# A minibinder against the ABM domain of HmoB

The starting design is a 71-residue minibinder that lies across the strands of the ABM domain of HmoB, a heme-degrading monooxygenase from Bacillus subtilis. All structures and binding outcomes here come from computation, not experiment.

Target sequence: FAVLNNIAVTQEGRPLFENRFKNRAGKVENEPGFEAIRVLRPLDSDTYVILTLWETESAFQDWQQSGSYKEAHKKRDTSAGIDTTSIF

Starting design: SEEARRRALIRASARRAAKSLLEGKGKVILPDINFTVKEFTLLTRNVALALRAAGYSVEILDASPEEYFAQ

Predicted complex (target, then binder):
């Protein structure tokens, strides 16, 4: 079960976004049913593509519900250039 | 062979997913394919190729965290 997401990140937000991935990639790997993550970095645009592999759809749905509260007590401030909604 | 068939399936799925993402879909789900991790890496490469063919330059980020996890 594979999921691909688009995440728009401004140039100003890219260092913060990428640093979060370096630090958090190991944490998502502990989620039940998670198998892999891949990231495509945009070179000439501002949209990342995130690919995640899950053992089952239920595993993804369980993480999606839990993950949405974890980081995303909601950066409403788009000046940082990161949309932290449940896109992921 | 089955391996070649799986690779062709992965390429087709990657092209469809890339097209959907470029058409403005924020999320694409591939529920009908049970990928191994190796096949998922091939999927990722083929998505990047399809995006590049459409004029979107992307780089696959270093998989260092994933390499640690996979061990």
């Amino acid at each position: 079960f594979a999921v691909l997401n688009n995440i728009a990140v401004t140039q100003e937000g890219r260092p913060l976004f990428e640093n979060r991935f370096k630090n958090r990639a190991g944490k998502v790997e502990n989620e039940p049913g998670f198998e892999a993550i891949r990231v495509l970095r945009p070179l000439d645009s501002d949209t990342y593509v995130i690919l995640t592999l899950w053992e089952t759809e239920s595993a993804f749905q369980d993480w999606q519900q839990s993950g949405s509260y974890k980081e995303a007590h909601k950066k409403r401030d788009t000046s940082a250039g990161i949309d932290t909604t449940s896109i992921f | 062979s089955e391996e070649a068939r799986r690779r062709a399936l992965i390429r087709a799925s990657a092209r469809r997913a890339a097209k959907s993402l470029l058409e403005g879909k924020g999320k694409v789900i591939l529920p009908d394919i049970n990928f191994t991790v190796k096949e998922f890496t091939l999927l990722t490469r083929n998505v990047a190729l399809a995006l590049r063919a459409a004029g979107y330059s992307v780089e696959i980020l270093d998989a260092s965290p994933e390499e640690y996890f996979a061990q």

Two binder strands pair with the target's backbone: Val28 and Leu30 with target Leu4 and Ala2, and the stretch from Ser57 to Leu61 with target Leu43, Arg41 and Val39. Between them, the binder's second helix lays Phe40, Thr44, Val47 and Ala48 against the sheet. Each mutant is made from, and compared with, the best design so far, called the baseline.

## Val47 to Gly, Leu51 to Trp

Val47 to Gly with Leu51 to Trp, versus the baseline: the predicted binding advantage goes to the baseline. Both sit in the second helix. Glycine gives up valine's contact with target Leu4 and may loosen the helix, while tryptophan, like the leucine before it, only grazes the target. Binder Leu21 also loses its contact with target Leu4. Neither mutation is kept.

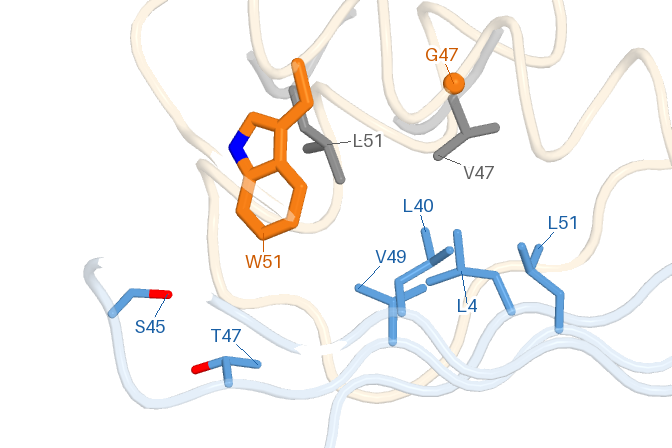
Leu51 to Trp and Val47 to Gly, with old side chains gray, new ones orange, and target residues including Leu4, Leu40 and Val49 blue. In every panel, a dashed line is a polar contact in that particular model; the text goes by what most predictions agree on, which may be fewer bonds.

## Tyr56 to Arg, Ser57 to Pro

Within the binder, changing Tyr56 to Arg and Ser57 to Pro increases predicted affinity. In this loop, tyrosine only brushes target Ser45, whereas arginine rests on target Thr47 and hydrogen-bonds to its backbone and to Asn6. Proline keeps the backbone bond to target Leu43 and trades a hydrogen bond with Asp44 for packing. Arginine's long reach and hydrogen-bond donors plausibly help, though proline may contribute too. Both enter the baseline.

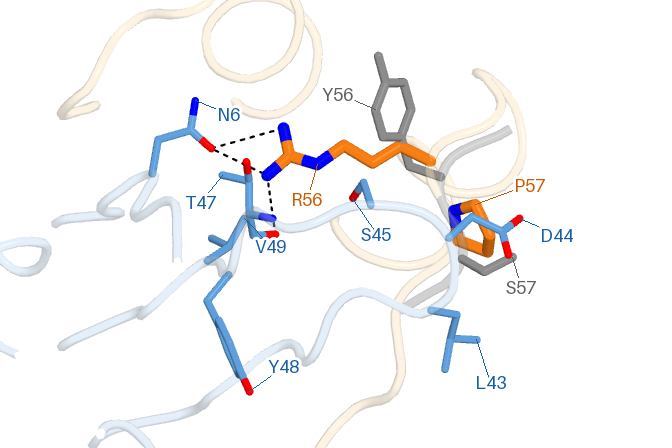
Ser57 to Pro and Tyr56 to Arg, with target Asn6, Leu43, Asp44 and Thr47.

## Gly24 to Asp, Phe40 to Ile

Checked in silico, Gly24 to Asp with Phe40 to Ile looks like a wash. The loop aspartate hydrogen-bonds to target Asn6, but binder Lys25 and Gly26 lose their backbone bonds to that residue. The smaller isoleucine keeps target Arg38, Leu51 and Leu53 while releasing Ala36, Ile37 and Thr52. The baseline stays.

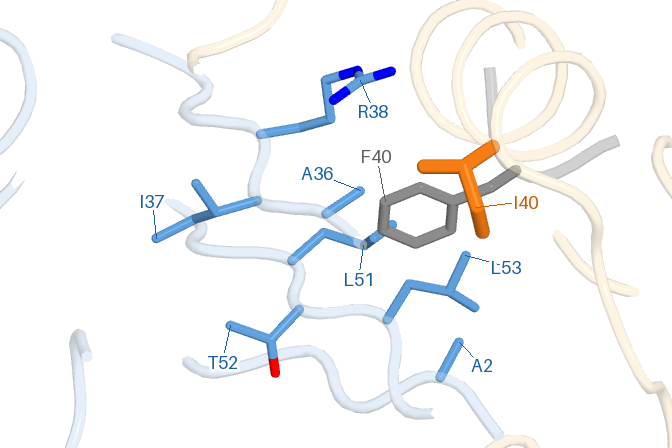
Phe40 to Ile, with target Ala36, Ile37, Arg38, Leu51 and Leu53.

## Lys25 to Thr, Glu59 to Val

Following Lys25 to Thr and Glu59 to Val, the target is expected to be bound about as well as by the baseline. The loop at binder positions 25 and 26 loses its backbone bonds to target Asn6. In the second strand, valine forfeits the salt bridge to target Arg41 but retains the backbone pairing and the contact with Leu43, suggesting that the charge is dispensable. Neither is carried forward.

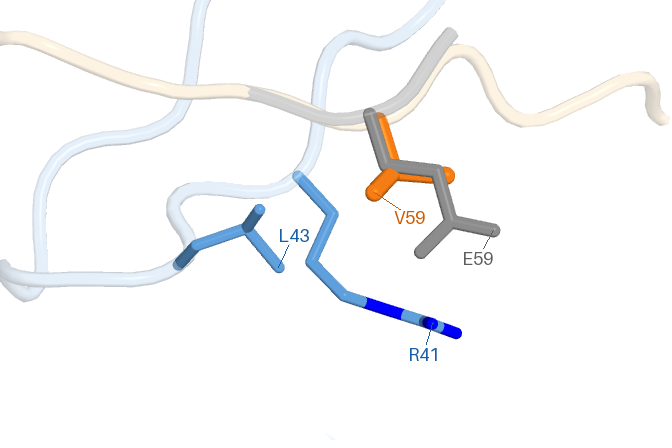
Glu59 to Val, with target Arg41 and Leu43.

## Lys27 to Val, Arg56 to His, Gln71 to Leu

With Lys27 to Val, Arg56 to His and Gln71 to Leu, the binder is predicted to bind less strongly. Histidine keeps none of arginine's contacts with target Asn6 and Thr47, a likely cause. However, position 27 in the first strand also shifts, from target Val3 to Asn5 and Ile87. Position 71 has no lasting contact either way. All three are dropped.

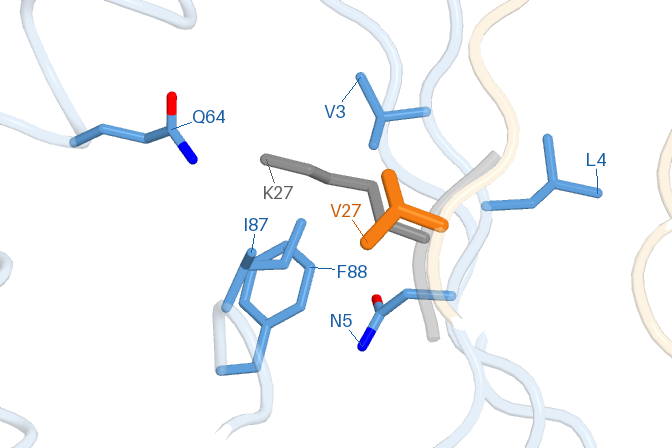
Lys27 to Val, with target Val3, Asn5 and Ile87.

## Phe40 to Ile, Phe69 to Asp

Phe40 to Ile with Phe69 to Asp, versus the baseline: a tie in predicted binding. Isoleucine again holds target Arg38, Leu51 and Leu53, so this patch seems not to need an aromatic ring. In the third helix, Asp69 loses only a glancing contact with target Lys22. The baseline is unchanged.

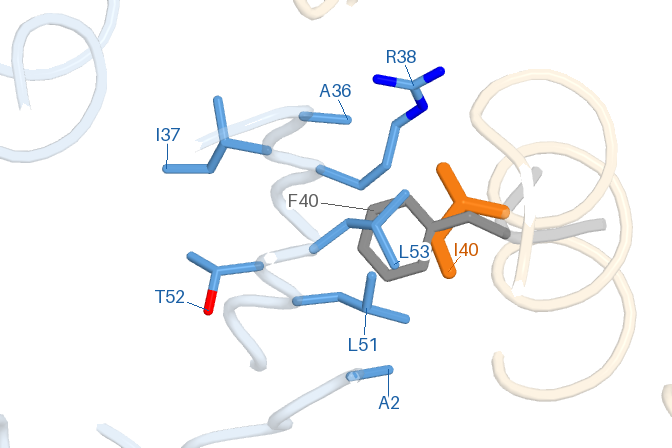
Phe40 to Ile, beside target Arg38, Leu51, Thr52 and Leu53.

## Lys27 to Gln, Ile29 to Lys

In the binder's first strand, changing Lys27 to Gln and Ile29 to Lys raises computed affinity. Glutamine stays on target Val3, reaches Phe60 and hydrogen-bonds to Asn5. Lys29 keeps isoleucine's contact with target Phe1 but not Val3. A neutral amide may suit this partly polar, partly hydrophobic spot, although the two effects are not separated. Both are carried forward.

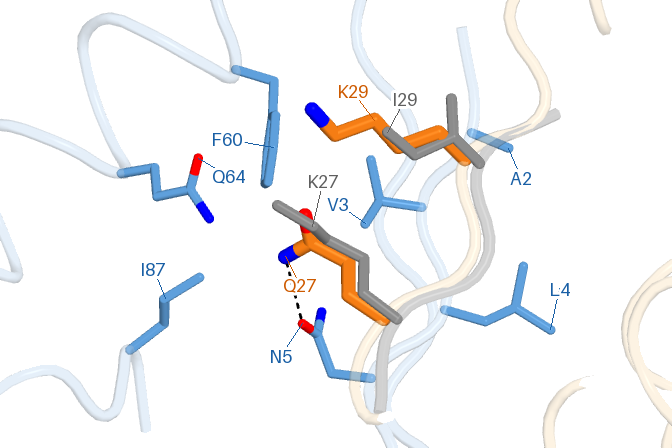
Lys27 to Gln and Ile29 to Lys, with target Val3, Asn5 and Phe60.

## Gln27 to Lys, Lys29 to Ile, Arg56 to Tyr

Modelled together, Gln27 to Lys, Lys29 to Ile and Arg56 to Tyr look like a downgrade. Restoring these starting residues removes hydrogen bonds to target Asn5, Asn6 and Thr47. Ile29 regains target Val3 and Tyr56 leans on target Ser45, but that packing apparently cannot replace the polar contacts. The reversions are discarded.

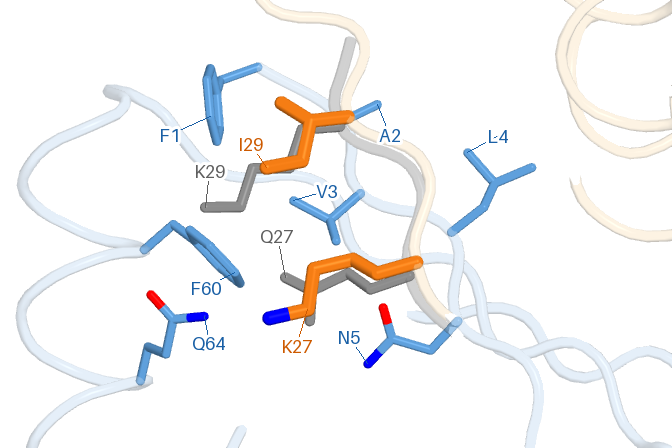
Gln27 to Lys and Lys29 to Ile, with target Phe1, Val3, Asn5 and Phe60.

## Thr44 to Ser, Ala48 to Val, Pro65 to Trp

After Thr44 to Ser, Ala48 to Val and Pro65 to Trp, predicted binding roughly matches the baseline. In the second helix, serine keeps target Arg38 but loses Leu51, and valine meets target Leu40 as alanine does. In the third, tryptophan adds packing against target Glu18, Phe21, Lys22 and Val39, where proline has no stable contact. The contacts do not explain why this brings no gain. None is kept.

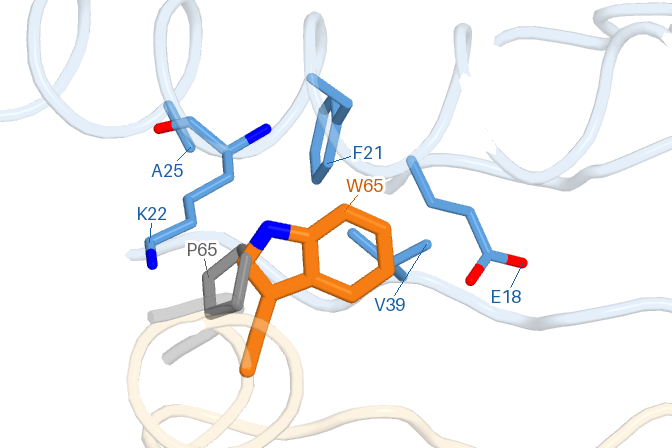
Pro65 to Trp, with target Glu18, Phe21, Lys22 and Val39.

## Val37 to Arg, Ala53 to Glu

If the second helix takes Val37 to Arg and Ala53 to Glu, the binder is expected to bind about as strongly. Arginine turns a marginal contact with target Glu35 into a hydrogen bond to its backbone, but binder Thr41 loses its bond to target Arg38, perhaps cancelling the gain. Position 53 stays out of the interface. The baseline stands.

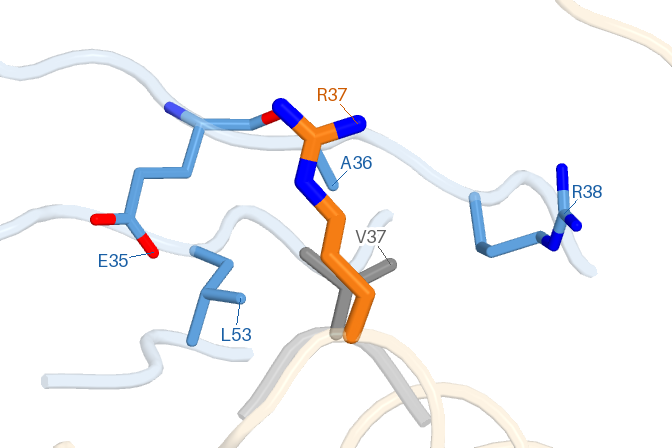
Val37 to Arg, with target Glu35, Ala36, Arg38 and Leu53.

## Lys25 to Gly, Glu67 to Asp

Lys25 to Gly with Glu67 to Asp, against the baseline: computed binding comes out level. Position 25 bonds to target Asn6 through its backbone, which glycine can do too. Neither acid at position 67 engages the target steadily. Neither mutation is adopted.

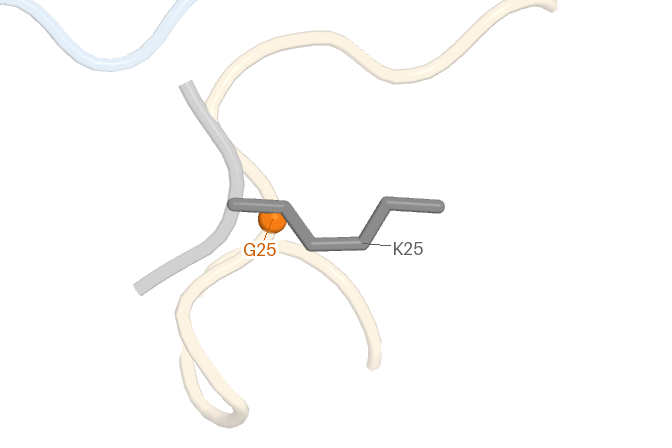
Lys25 to Gly, with no target residue near enough to draw.

## Phe35 to Trp, Val58 to Tyr

Changing binder Phe35 to Trp and Val58 to Tyr decreases predicted affinity. The loop tryptophan keeps target Leu53 and swaps Ala2 for Phe1. In the second strand, tyrosine retains target Leu40 and Arg41, adds Pro42, Tyr48 and Val49, and bonds to the Thr47 backbone. Meanwhile, binder Arg56 and Gln27 lose their hydrogen bonds to target Asn6 and Asn5, so the extra bulk may displace more useful contacts. Both are dropped.

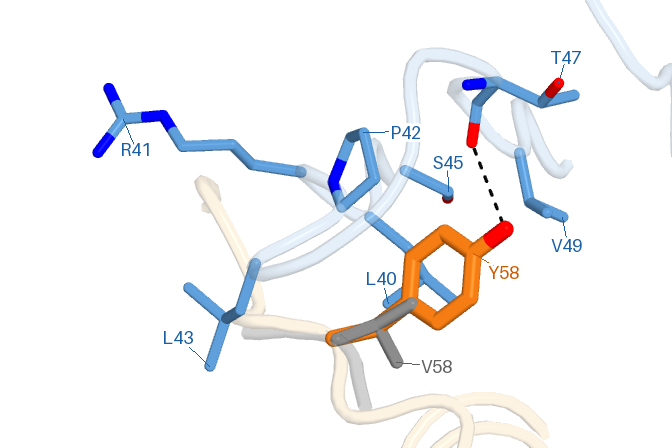
Val58 to Tyr, with target Leu40, Arg41, Pro42, Thr47 and Val49.

## Glu23 to Lys, Thr41 to Asp

In silico, Glu23 to Lys with Thr41 to Asp looks like an even trade. Position 23, in the first helix, has no persistent target contact with either charge. Aspartate replaces threonine's hydrogen bond to target Arg38 with a salt bridge, whose benefit may be offset by the cost of stripping water from the charges. The baseline stays.

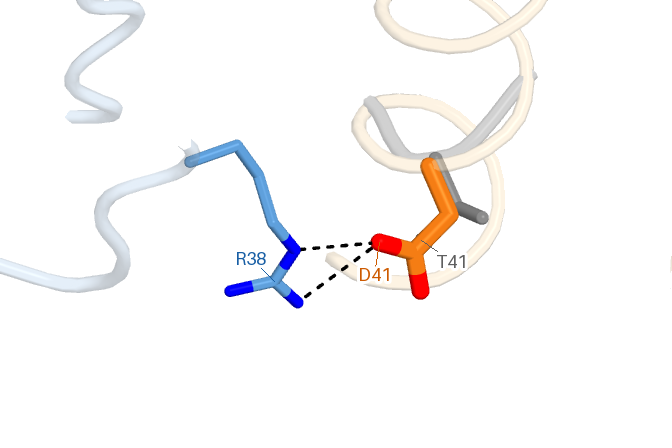
Thr41 to Asp, with target Arg38.

## Gly26 to Lys, Ile33 to Val, Thr41 to Asn

Following Gly26 to Lys, Ile33 to Val and Thr41 to Asn, the target is predicted to be bound better than by the baseline. The loop lysine preserves the backbone bond with target Asn6 and adds a salt bridge to Asp83. Valine loses a faint contact with target Phe1, and asparagine maintains the hydrogen bond to target Arg38. The new charge pair is a plausible cause, but is not tested alone. All three join the baseline.

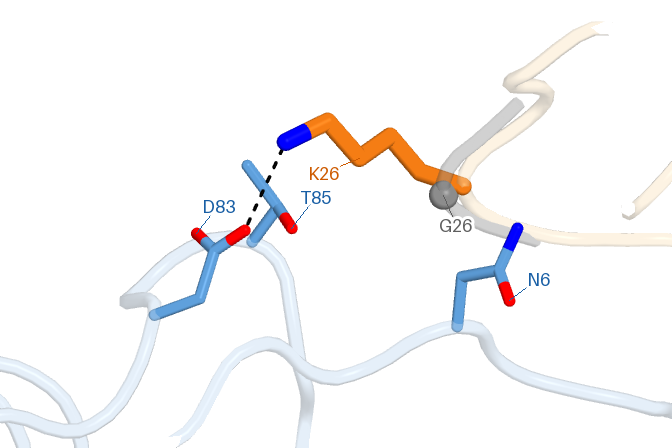
Gly26 to Lys, with target Asn6, Asp83 and Thr85.

## Phe40 to Val, Asn41 to Asp

Given Phe40 to Val and Asn41 to Asp, the binder is expected to hold the target about as strongly. Valine covers less of the sheet, retaining target Ala36, Arg38 and Leu53, while aspartate converts the hydrogen bond with Arg38 into a salt bridge. This fits the earlier tolerance at both positions. Neither is kept.

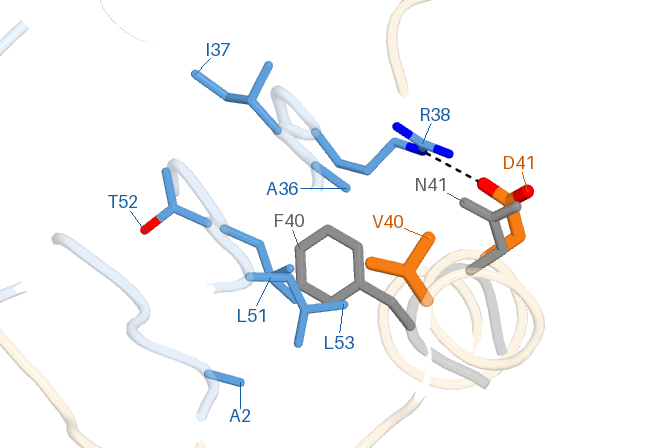
Phe40 to Val and Asn41 to Asp, with target Ala36, Arg38, Leu51 and Leu53.

## Leu30 to Ile, Arg56 to Gln

Leu30 to Ile with Arg56 to Gln, versus the baseline: predicted binding favors the baseline. In the first strand, isoleucine keeps its backbone bond to target Ala2 and its contact with Leu4, but no longer packs against Ala2. Glutamine bonds to target Ser45 instead of Asn6 and Thr47, perhaps being too short to bridge them. Either change could be responsible, and both are dropped.

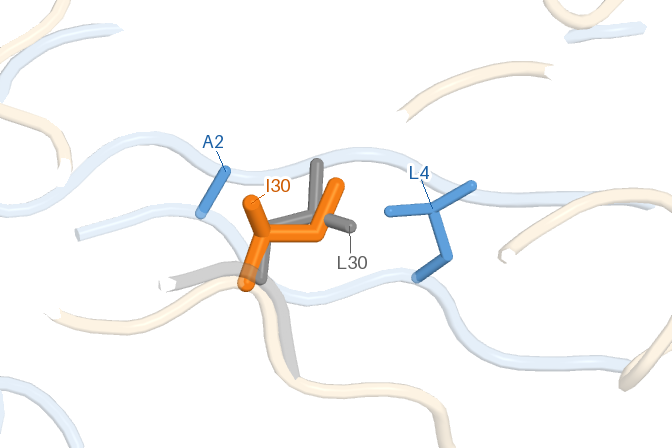
Leu30 to Ile, with target Ala2 and Leu4.

## The final design

The best design overall is the baseline reached with Gly26 to Lys, Ile33 to Val and Thr41 to Asn, which also carries Gln27, Lys29, Arg56 and Pro57. It is predicted to bind far better than the start, with moderate confidence in the modelled interface.

Final sequence: SEEARRRALIRASARRAAKSLLEGKKQVKLPDVNFTVKEFNLLTRNVALALRAAGRPVEILDASPEEYFAQ

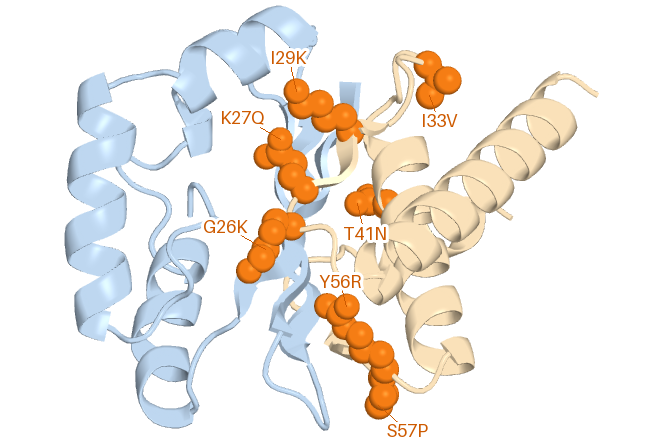
The final complex, with the target pale blue, the binder pale orange and side chains that differ from the start as orange spheres.

## What this target wants from a binder

The predictions favor backbone pairing along both binder strands, with hydrophobic side chains over the sheet: Leu21, Leu30 and Val47 on target Leu4, and Ala48, Val58 and Ile60 on target Leu40. Binder position 40 tolerates phenylalanine, isoleucine or valine, and position 41 accepts a small polar or acidic partner for target Arg38.

The predicted gains come with polar contacts near the start of the target chain, though none is isolated. The favored binder residues are Arg56 bridging target Asn6 and Thr47, with Pro57 beside it; Gln27 against target Val3 and Phe60, bonding to Asn5 or, in the final model, Gln64; and Lys26 paired with target Asp83.

Extra contact alone, as with tryptophan at binder position 65, does not ensure a predicted gain. Judging from combined mutations, the predictions argue against replacing binder Arg56, pairing glycine at 47 with tryptophan at 51, or enlarging positions 35 and 58 together.